# Mutating a minibinder against a bacterial nucleotidyl transferase domain

The target is a bacterial polymerase nucleotidyl transferase domain-containing protein.

Target sequence: MNRNNFLTENEKMVVEKFTSRLKSVLGKDLILVKLIGSKARGDFGNESDIDILIIVKDYLSDKEKVIDILYAIDPYFEVMISPVIYSEFEYNKNKELESPFIIKADKDGINL

Starting binder: MSRRERMKFFLEIRQLRRRIENEYAAGGSSFVISPEVIDDFEDLVERYLRLYGDDEVPEAVRSLDPDSPDYAENIIDLLRLMEDEFFEEEAEQ

A model of the two together, with the target as the first chain:
Amino acid sequence: MNRNNFLTENEKMVVEKFTSRLKSVLGKDLILVKLIGSKARGDFGNESDIDILIIVKDYLSDKEKVIDILYAIDPYFEVMISPVIYSEFEYNKNKELESPFIIKADKDGINL
Amino acid sequence: MSRRERMKFFLEIRQLRRRIENEYAAGGSSFVISPEVIDDFEDLVERYLRLYGDDEVPEAVRSLDPDSPDYAENIIDLLRLMEDEFFEEEAEQ
Repeated sequence: MNRNNFLTENEKMVVEKFTSRLKSVLGKDLILVKLIGSKARGDFGNESDIDILIIVKDYLSDKEKVIDILYAIDPYFEVMISPVIYSEFEYNKNKELESPFIIKADKDGINL
Repeated sequence: MSRRERMKFFLEIRQLRRRIENEYAAGGSSFVISPEVIDDFEDLVERYLRLYGDDEVPEAVRSLDPDSPDYAENIIDLLRLMEDEFFEEEAEQ
């Protein structure tokens, strides 16, 4: 990871493995992956989740793959990665409707 | 149900809760739950009830009202109840 964030070294390592696997498995179905929330902003507590926004082409089938990958990478939840998954369609719809969450994630999120 | 299947189901529930929570925290009363979320939520609840039928979740499901101003909060709370079951099982091992 070449972007500034507030992850510990162990958290960075697990997040890098996760995002690398997402890119390999999903290929062109992976539209966007960003670190969001408190770990991107720096206003976290010690036990804060690592929220990762993941935009995929097909919600149902690609969500299953994301979940499979997360479990495979961290089966004992040693790093609390919380994926936040949208289809590309819903992501674009939420942007059109000016969802405050999506606007903030686009602005403050760190590309992974 | 294997541990793998159970934990993957837990992760499905958690990801949906975090999606709704993030939207609700940002938008408050202006947040509108999308059809994709509703469809996913209904599927998760149906699957949960098949596995665990006799606890607080059936009563909470019956109390849901899409027209309620508290609907998003009630869905979030319901998903948390479902998640807590998996944490309690994991801690007992």

All structures and outcomes here are computed predictions, with no experimental check.

## M7Y + R18H

In the binder's first helix, Met7 lies against the target's Tyr71 and Phe77, while Arg18 forms salt bridges with target Asp49 and Asp51. Would M7Y + R18H make the binder better?

Prediction: Probably not; it looks unchanged, so the starting binder remains the working design.

Tyr7 adds hydrogen bonds to the target's backbone. His18 trades the salt bridges for hydrogen bonds to target Asp49 and Ser82, so gains and losses may cancel.

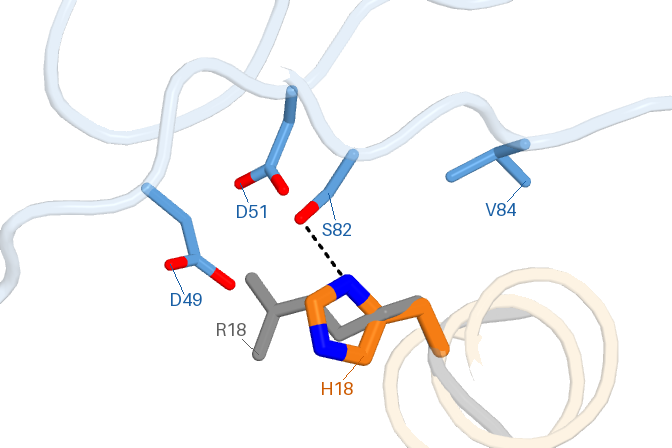
R18H near target Asp49, Asp51 and Ser82, with the old side chain gray, the new one orange and target residues blue. Only one of the repeated predictions is pictured each time, with dashes for its possible hydrogen bonds; the description keeps to bonds found in a majority of the models.

## Q15M + P35N

Binder Gln15 hydrogen-bonds to the target's Tyr59 and Ile85 backbone and rests on Pro83 and Ile85. Binder Pro35, in the second helix, grazes target Glu90. Would skipping this mutant mean missing a better binder?

Prediction: No, it binds about the same, and the working design stays.

Met15 loses the hydrogen bonds but also reaches target Lys63 and Ile67, perhaps compensating through packing. Asn35 makes no lasting contact.

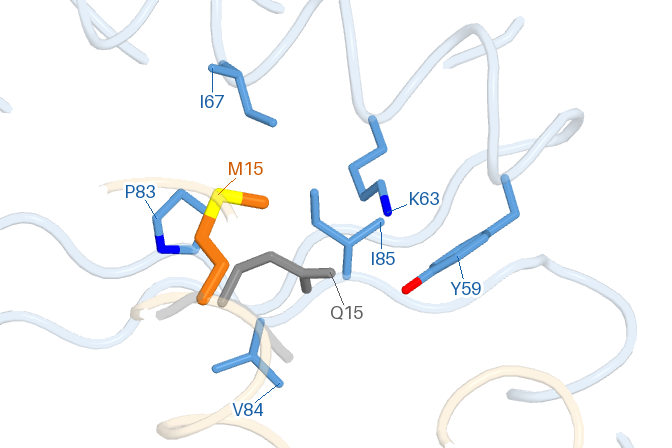
Q15M among target Tyr59, Lys63, Ile67 and Ile85.

## R47K + Y48H

Arg47 and Tyr48 sit in the binder's second helix, neither in steady contact with the target. What does R47K + Y48H do to affinity?

Prediction: It raises it, and this mutant becomes the working design.

The new residues make no steady contact either. Elsewhere, binder Arg14 settles against target Phe77 and binder Arg19 pairs with target Glu90, though other polar contacts disappear. Any benefit seems indirect, and the contacts do not establish its cause.

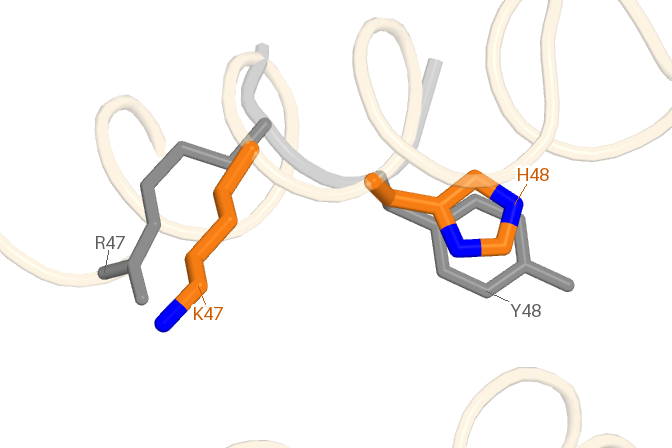
R47K + Y48H, with no target residue near enough to show.

## K8M + Q15L

Binder Lys8 lies along the target's Ile67, Asp68 and Tyr71, forming a salt bridge with Asp68. Binder Gln15 hydrogen-bonds to target Tyr59. Does K8M + Q15L weaken or strengthen the association?

Prediction: It weakens it, so neither mutation is kept.

Met8 and Leu15 preserve the packing but cannot supply those polar bonds. Since the mutant with Met15 holds level, the lost charge at position 8 or leucine's branched shape may be responsible.

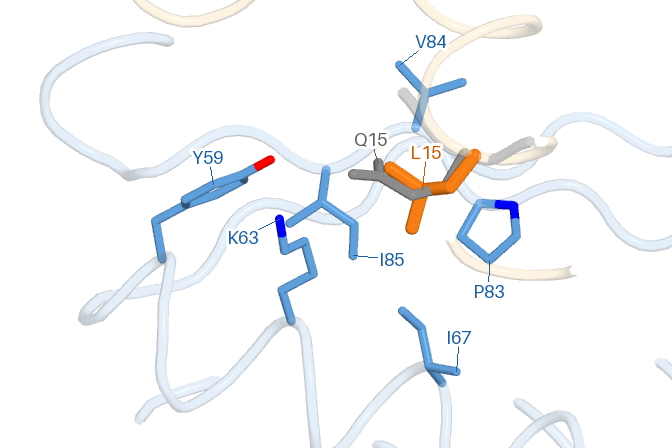
Q15L beside target Tyr59, Ile67, Pro83 and Ile85.

## N22H + E23S

Late in the binder's first helix, Asn22 and Glu23 both touch target Phe101, and Glu23 hydrogen-bonds to target Tyr86. Would N22H + E23S improve the binder?

Prediction: Probably, yes. Both mutations join the working design.

His22 keeps the Phe101 contact and hydrogen-bonds to target Asp51, while Ser23 only brushes the surface. Binder Phe31 gains contact with target Asn94 and Leu97. A ring that both packs and donates a hydrogen bond plausibly suits this spot, although removing an acid may help too.

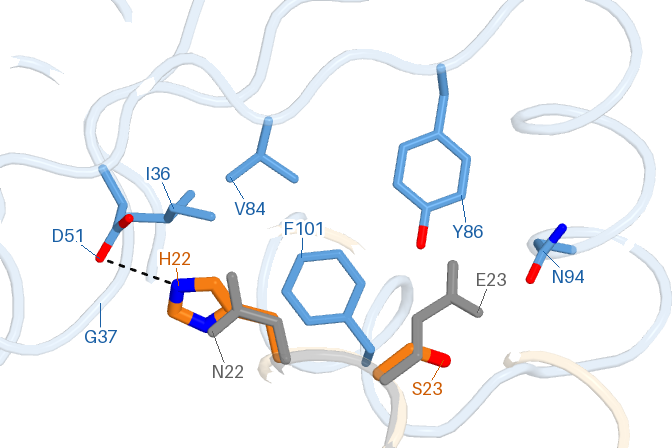
N22H + E23S near target Asp51, Tyr86 and Phe101.

## L11M + E36D

Binder Leu11 nestles among the target's Ile67, Leu70, Tyr71 and Phe77. Binder Glu36, in the second helix, hydrogen-bonds to target Ser87 and, through backbone, Glu90, and leans on Tyr59. Would dropping this mutant cost us a better binder?

Prediction: No, drop it; binding declines.

Met11 keeps leucine's partners, but Asp36 retains only Tyr59. Aspartate is one carbon shorter than glutamate and probably cannot reach Ser87, making it the likelier cause.

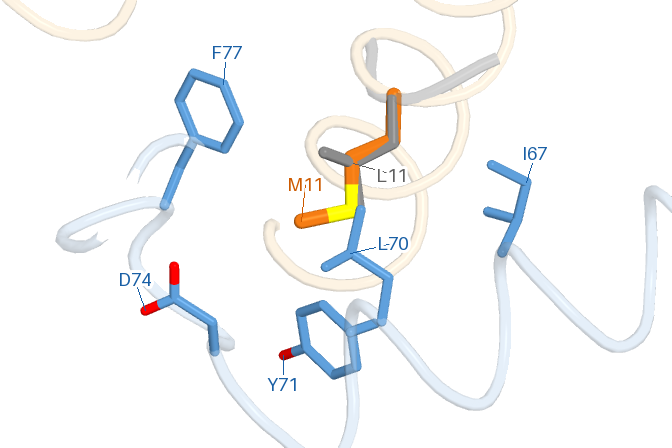
L11M among target Ile67, Leu70, Tyr71 and Phe77.

## R4E + E46R

Binder Arg4 rests on target Tyr71, while Glu46, in the binder's second helix, has no steady target partner. How do these charge reversals affect affinity?

Prediction: They leave it about where it is, and the working design stays.

Glu4 still rests on Tyr71, and Arg46 finds no partner. Charge seems to matter little at these positions.

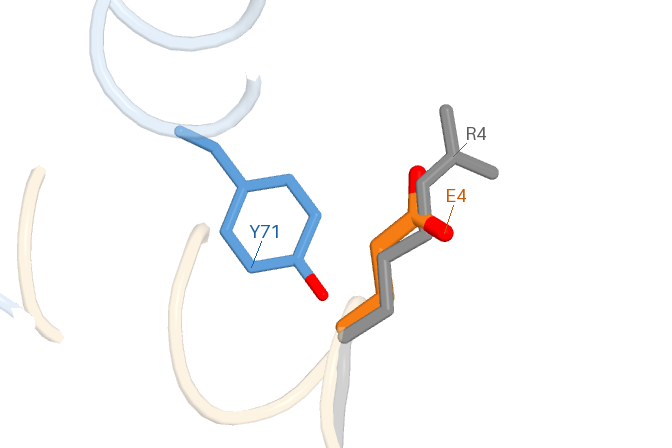
R4E beside target Tyr71.

## R4H + R18I

Binder Arg4 touches target Tyr71, and binder Arg18 pairs with target Asp49 and Asp51. Does R4H + R18I loosen or tighten binding?

Prediction: It loosens it, and the mutant is set aside.

His4 adds a hydrogen bond to Tyr71, but Ile18 only skims target Ser82 and Val84. A hydrocarbon side chain offers the aspartates nothing, which probably outweighs that gain.

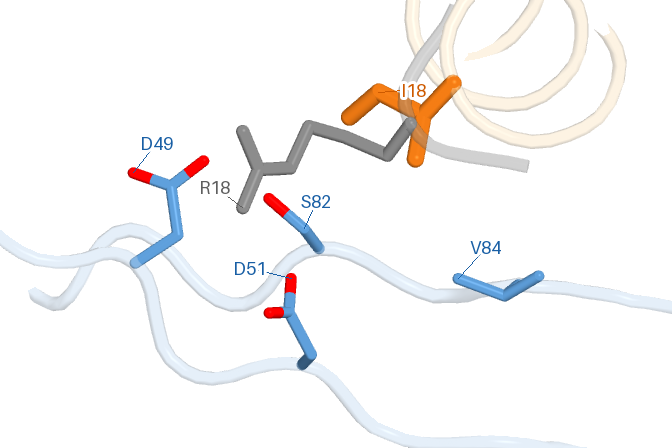
R18I near target Asp49, Asp51, Ser82 and Val84.

## F31P + E36A

Phe31, in the binder's loop, covers the target's Asn94, Leu97, Ser99 and Pro100. Binder Glu36 hydrogen-bonds to target Ser87. Would F31P + E36A make a better binder?

Prediction: Probably not; it looks far worse and is discarded.

Pro31 has no steady contact, and Ala36 is too small and nonpolar to bond with Ser87. Losing neighboring anchors together could explain the size of the drop.

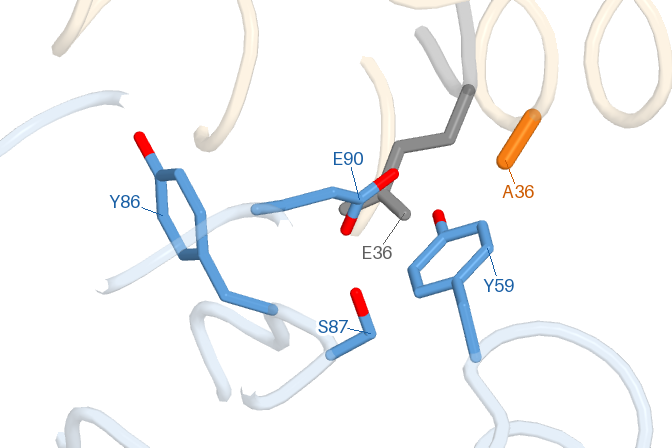
E36A near target Tyr59, Ser87 and Glu90.

## L16F + F31W

Binder Leu16 lightly touches target Tyr59, while binder Phe31 sits on the patch around target Leu97 and Pro100. Would leaving out L16F + F31W mean overlooking a better binder?

Prediction: No, leave it out; binding falls sharply.

Phe16 gains no real contact, and Trp31 comes off the patch. The larger ring may not fit there, though bulk at position 16 could also disturb the binder.

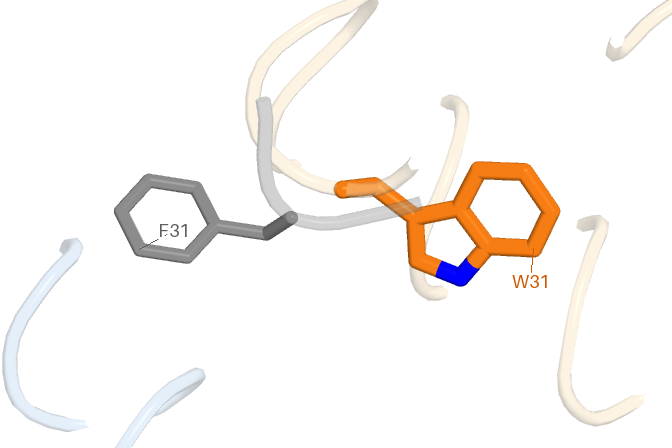
F31W, with the old binder overlaid on the new pose and no target residue close enough to draw.

## H22Y + E36N

Binder His22 spans target Asp51 and Phe101, and binder Glu36 engages target Tyr59, Ser87 and Glu90. What happens to affinity with H22Y + E36N?

Prediction: It drops greatly, so the working design stays.

Tyr22 keeps the Asp51 hydrogen bond and extends to target Ile36, Gly37 and Val84, but Asn36 merely grazes Glu90. As with Asp36 and Ala36, the Ser87 bonds vanish, which is the likelier explanation. Extra contacts at one position do not guarantee a better design.

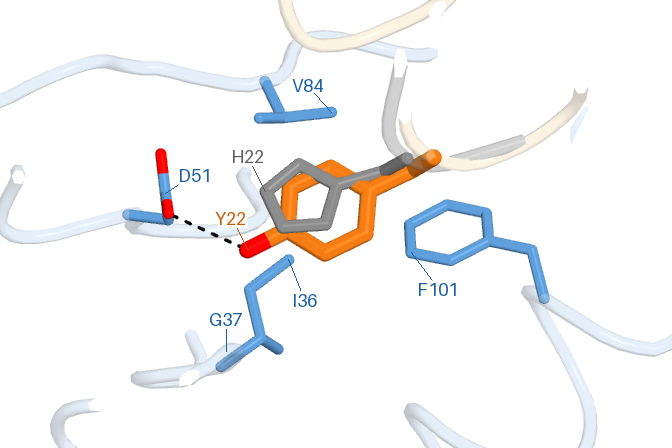
H22Y among target Ile36, Asp51, Val84 and Phe101.

## K8V + Q15V

Binder Lys8 pairs with target Asp68 and lies along Ile67 and Tyr71. Binder Gln15 bonds to the target's Tyr59 and Ile85 backbone. Does K8V + Q15V weaken or strengthen the complex?

Prediction: It weakens it, and neither valine is kept.

Val8 reaches only Tyr71, and Val15 packs without hydrogen bonding. Valine also favors helices less than the residues it replaces, so both reach and helix stability may suffer.

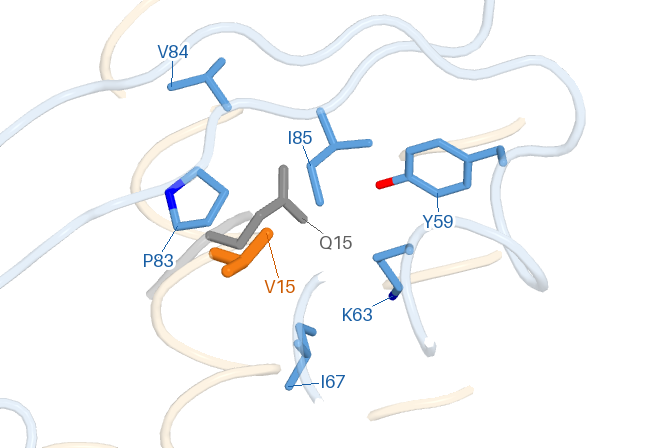
Q15V near target Tyr59, Ile67, Pro83 and Ile85.

## Q15H + R19V

Binder Gln15 and Arg19 both hydrogen-bond to the backbone of target Ile85. Arg19 also lies over target Val84 and Tyr86 and pairs with Glu90. Would Q15H + R19V give a better binder?

Prediction: Probably not; it looks much worse and is dropped.

His15 preserves glutamine's hydrogen bonds, though it leaves target Pro83. Val19 keeps only Tyr86, so the loss of arginine's reach and charge is the stronger suspect.

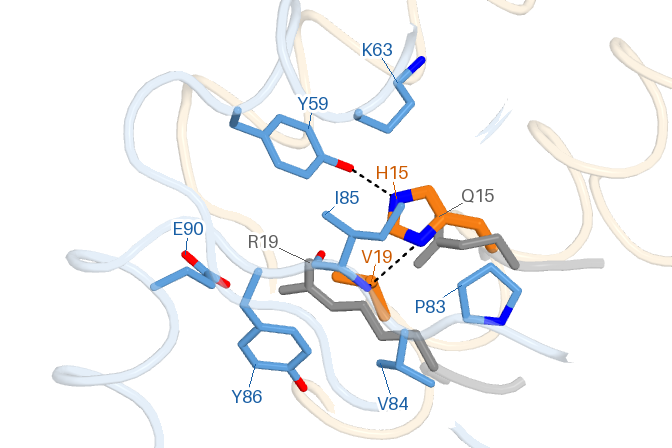
Q15H + R19V near target Tyr59, Ile85, Tyr86 and Glu90.

## R4V + R18N

Binder Arg4 leans on target Tyr71, and binder Arg18 bridges target Asp49 and Asp51. Would passing over R4V + R18N forfeit a better binder?

Prediction: No, binding declines, and the working design stands.

Val4 keeps Tyr71, although binder Arg3 loses its contacts. Asn18 bonds only to target Ser82. Like Ile18, and unlike His18, it leaves both aspartates unengaged, suggesting that reaching this acidic patch matters more than polarity alone.

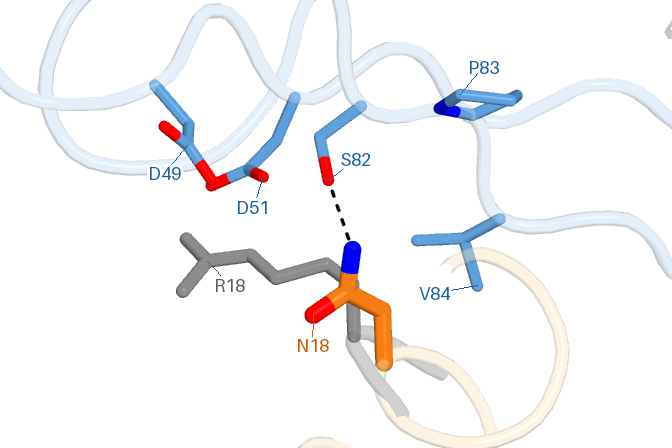
R18N near target Asp49, Asp51 and Ser82.

## Q15V + S34R

Binder Gln15 bonds to target Tyr59 and Ile85, while Ser34, in the binder's loop, hydrogen-bonds to target Glu90. What does Q15V + S34R do to affinity?

Prediction: It reduces it severely, so neither mutation carries forward.

Val15 again makes no hydrogen bonds. Arg34 barely reaches target Phe89 and Glu90 and forms no salt bridge, despite its complementary charge. Geometry here may favor a small side chain.

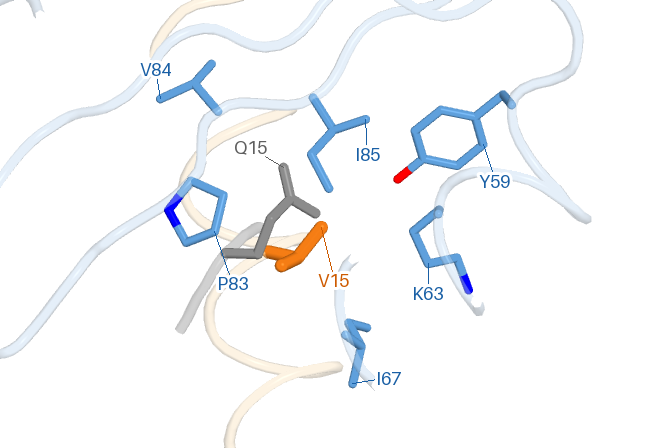
Q15V beside target Tyr59, Ile67 and Ile85.

## L11E + S34R

Binder Leu11 fills the hydrophobic patch of target Ile67, Leu70, Tyr71 and Phe77, and binder Ser34 bonds to target Glu90. Is the association weaker or stronger with L11E + S34R?

Prediction: Far weaker, and the working design is unchanged.

The binder shifts on the target. Glu11 retains only Phe77, while Arg34 lies on target Phe89 instead of bonding to Glu90. Burying a charge in a hydrophobic patch is costly, so Glu11 probably contributes, though Arg34 may share the blame.

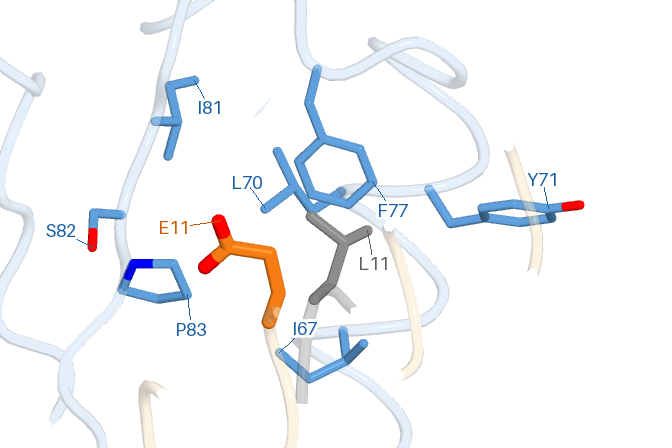
L11E near target Ile67, Leu70, Tyr71 and Phe77.

## R19E + F31M

Binder Arg19 bonds to the target's Ile85 backbone and Glu90, and binder Phe31 covers target Leu97 and Pro100. Would R19E + F31M make the binder better?

Prediction: Probably not; it looks far worse and is not adopted.

The binder moves out of position. Glu19 engages only target Tyr86 and may be repelled by Glu90. Met31, like Pro31 and Trp31, finds no steady contact, hinting that this patch prefers phenylalanine's shape.

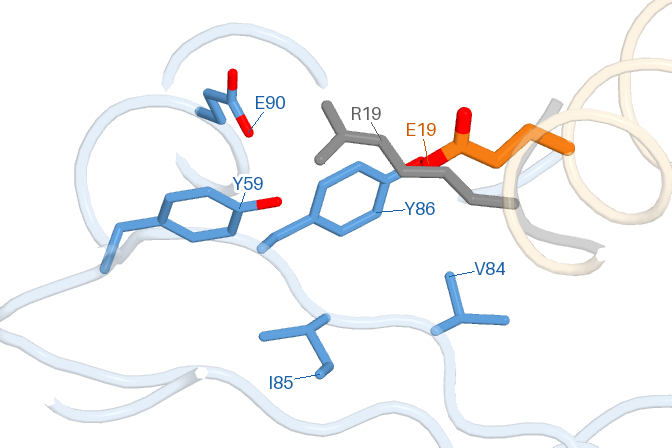
R19E near target Ile85, Tyr86 and Glu90.

## What this target wants from a binder

The best design carries N22H + E23S + R47K + Y48H and is predicted to bind better than the starting binder, with a confidently modelled interface.

Final binder: MSRRERMKFFLEIRQLRRRIEHSYAAGGSSFVISPEVIDDFEDLVEKHLRLYGDDEVPEAVRSLDPDSPDYAENIIDLLRLMEDEFFEEEAEQ

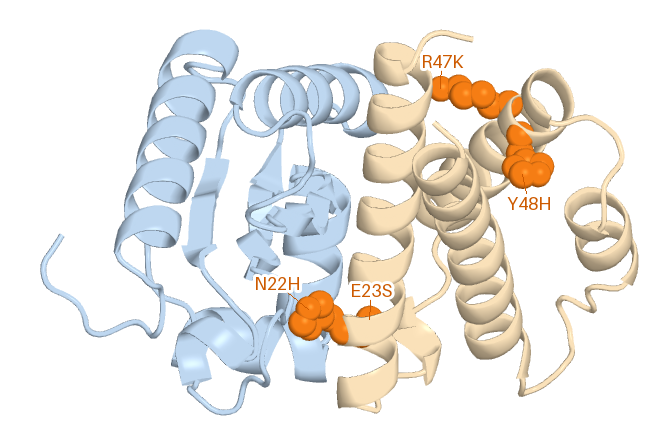
The final complex, with the target pale blue, the binder pale orange and changed side chains as orange spheres.

Because mutations come in pairs, preferences at single positions are inferences. Along the binder's first helix, the predictions favor a hydrophobic residue such as Leu11 against target Ile67, Leu70, Tyr71 and Phe77, with Lys8 pairing with target Asp68 nearby. Binder position 15 suits glutamine, or possibly methionine, beside target Ile85.

The target's acids call for well-placed partners. The predictions favor binder Arg18, or perhaps histidine, at target Asp49, and binder Arg19 reaching target Glu90 and the Ile85 backbone. Binder His22, accompanied by Ser23, links target Asp51 and Phe101.

Beyond that helix, they favor binder Phe31 on target Leu97 and Pro100, a small Ser34 bonding to target Glu90, and a full-length Glu36 reaching target Ser87. Binder positions 4 and 46 appear to tolerate charge reversal, while Lys47 and His48 are favored together without steady target contact.

In the binder, the predictions argue against charge at position 11, leucine or valine at 15, arginine at 34, replacing Phe31, removing the positive charge at 8 or 19, and side chains at 18 or 36 too short to reach their polar partners.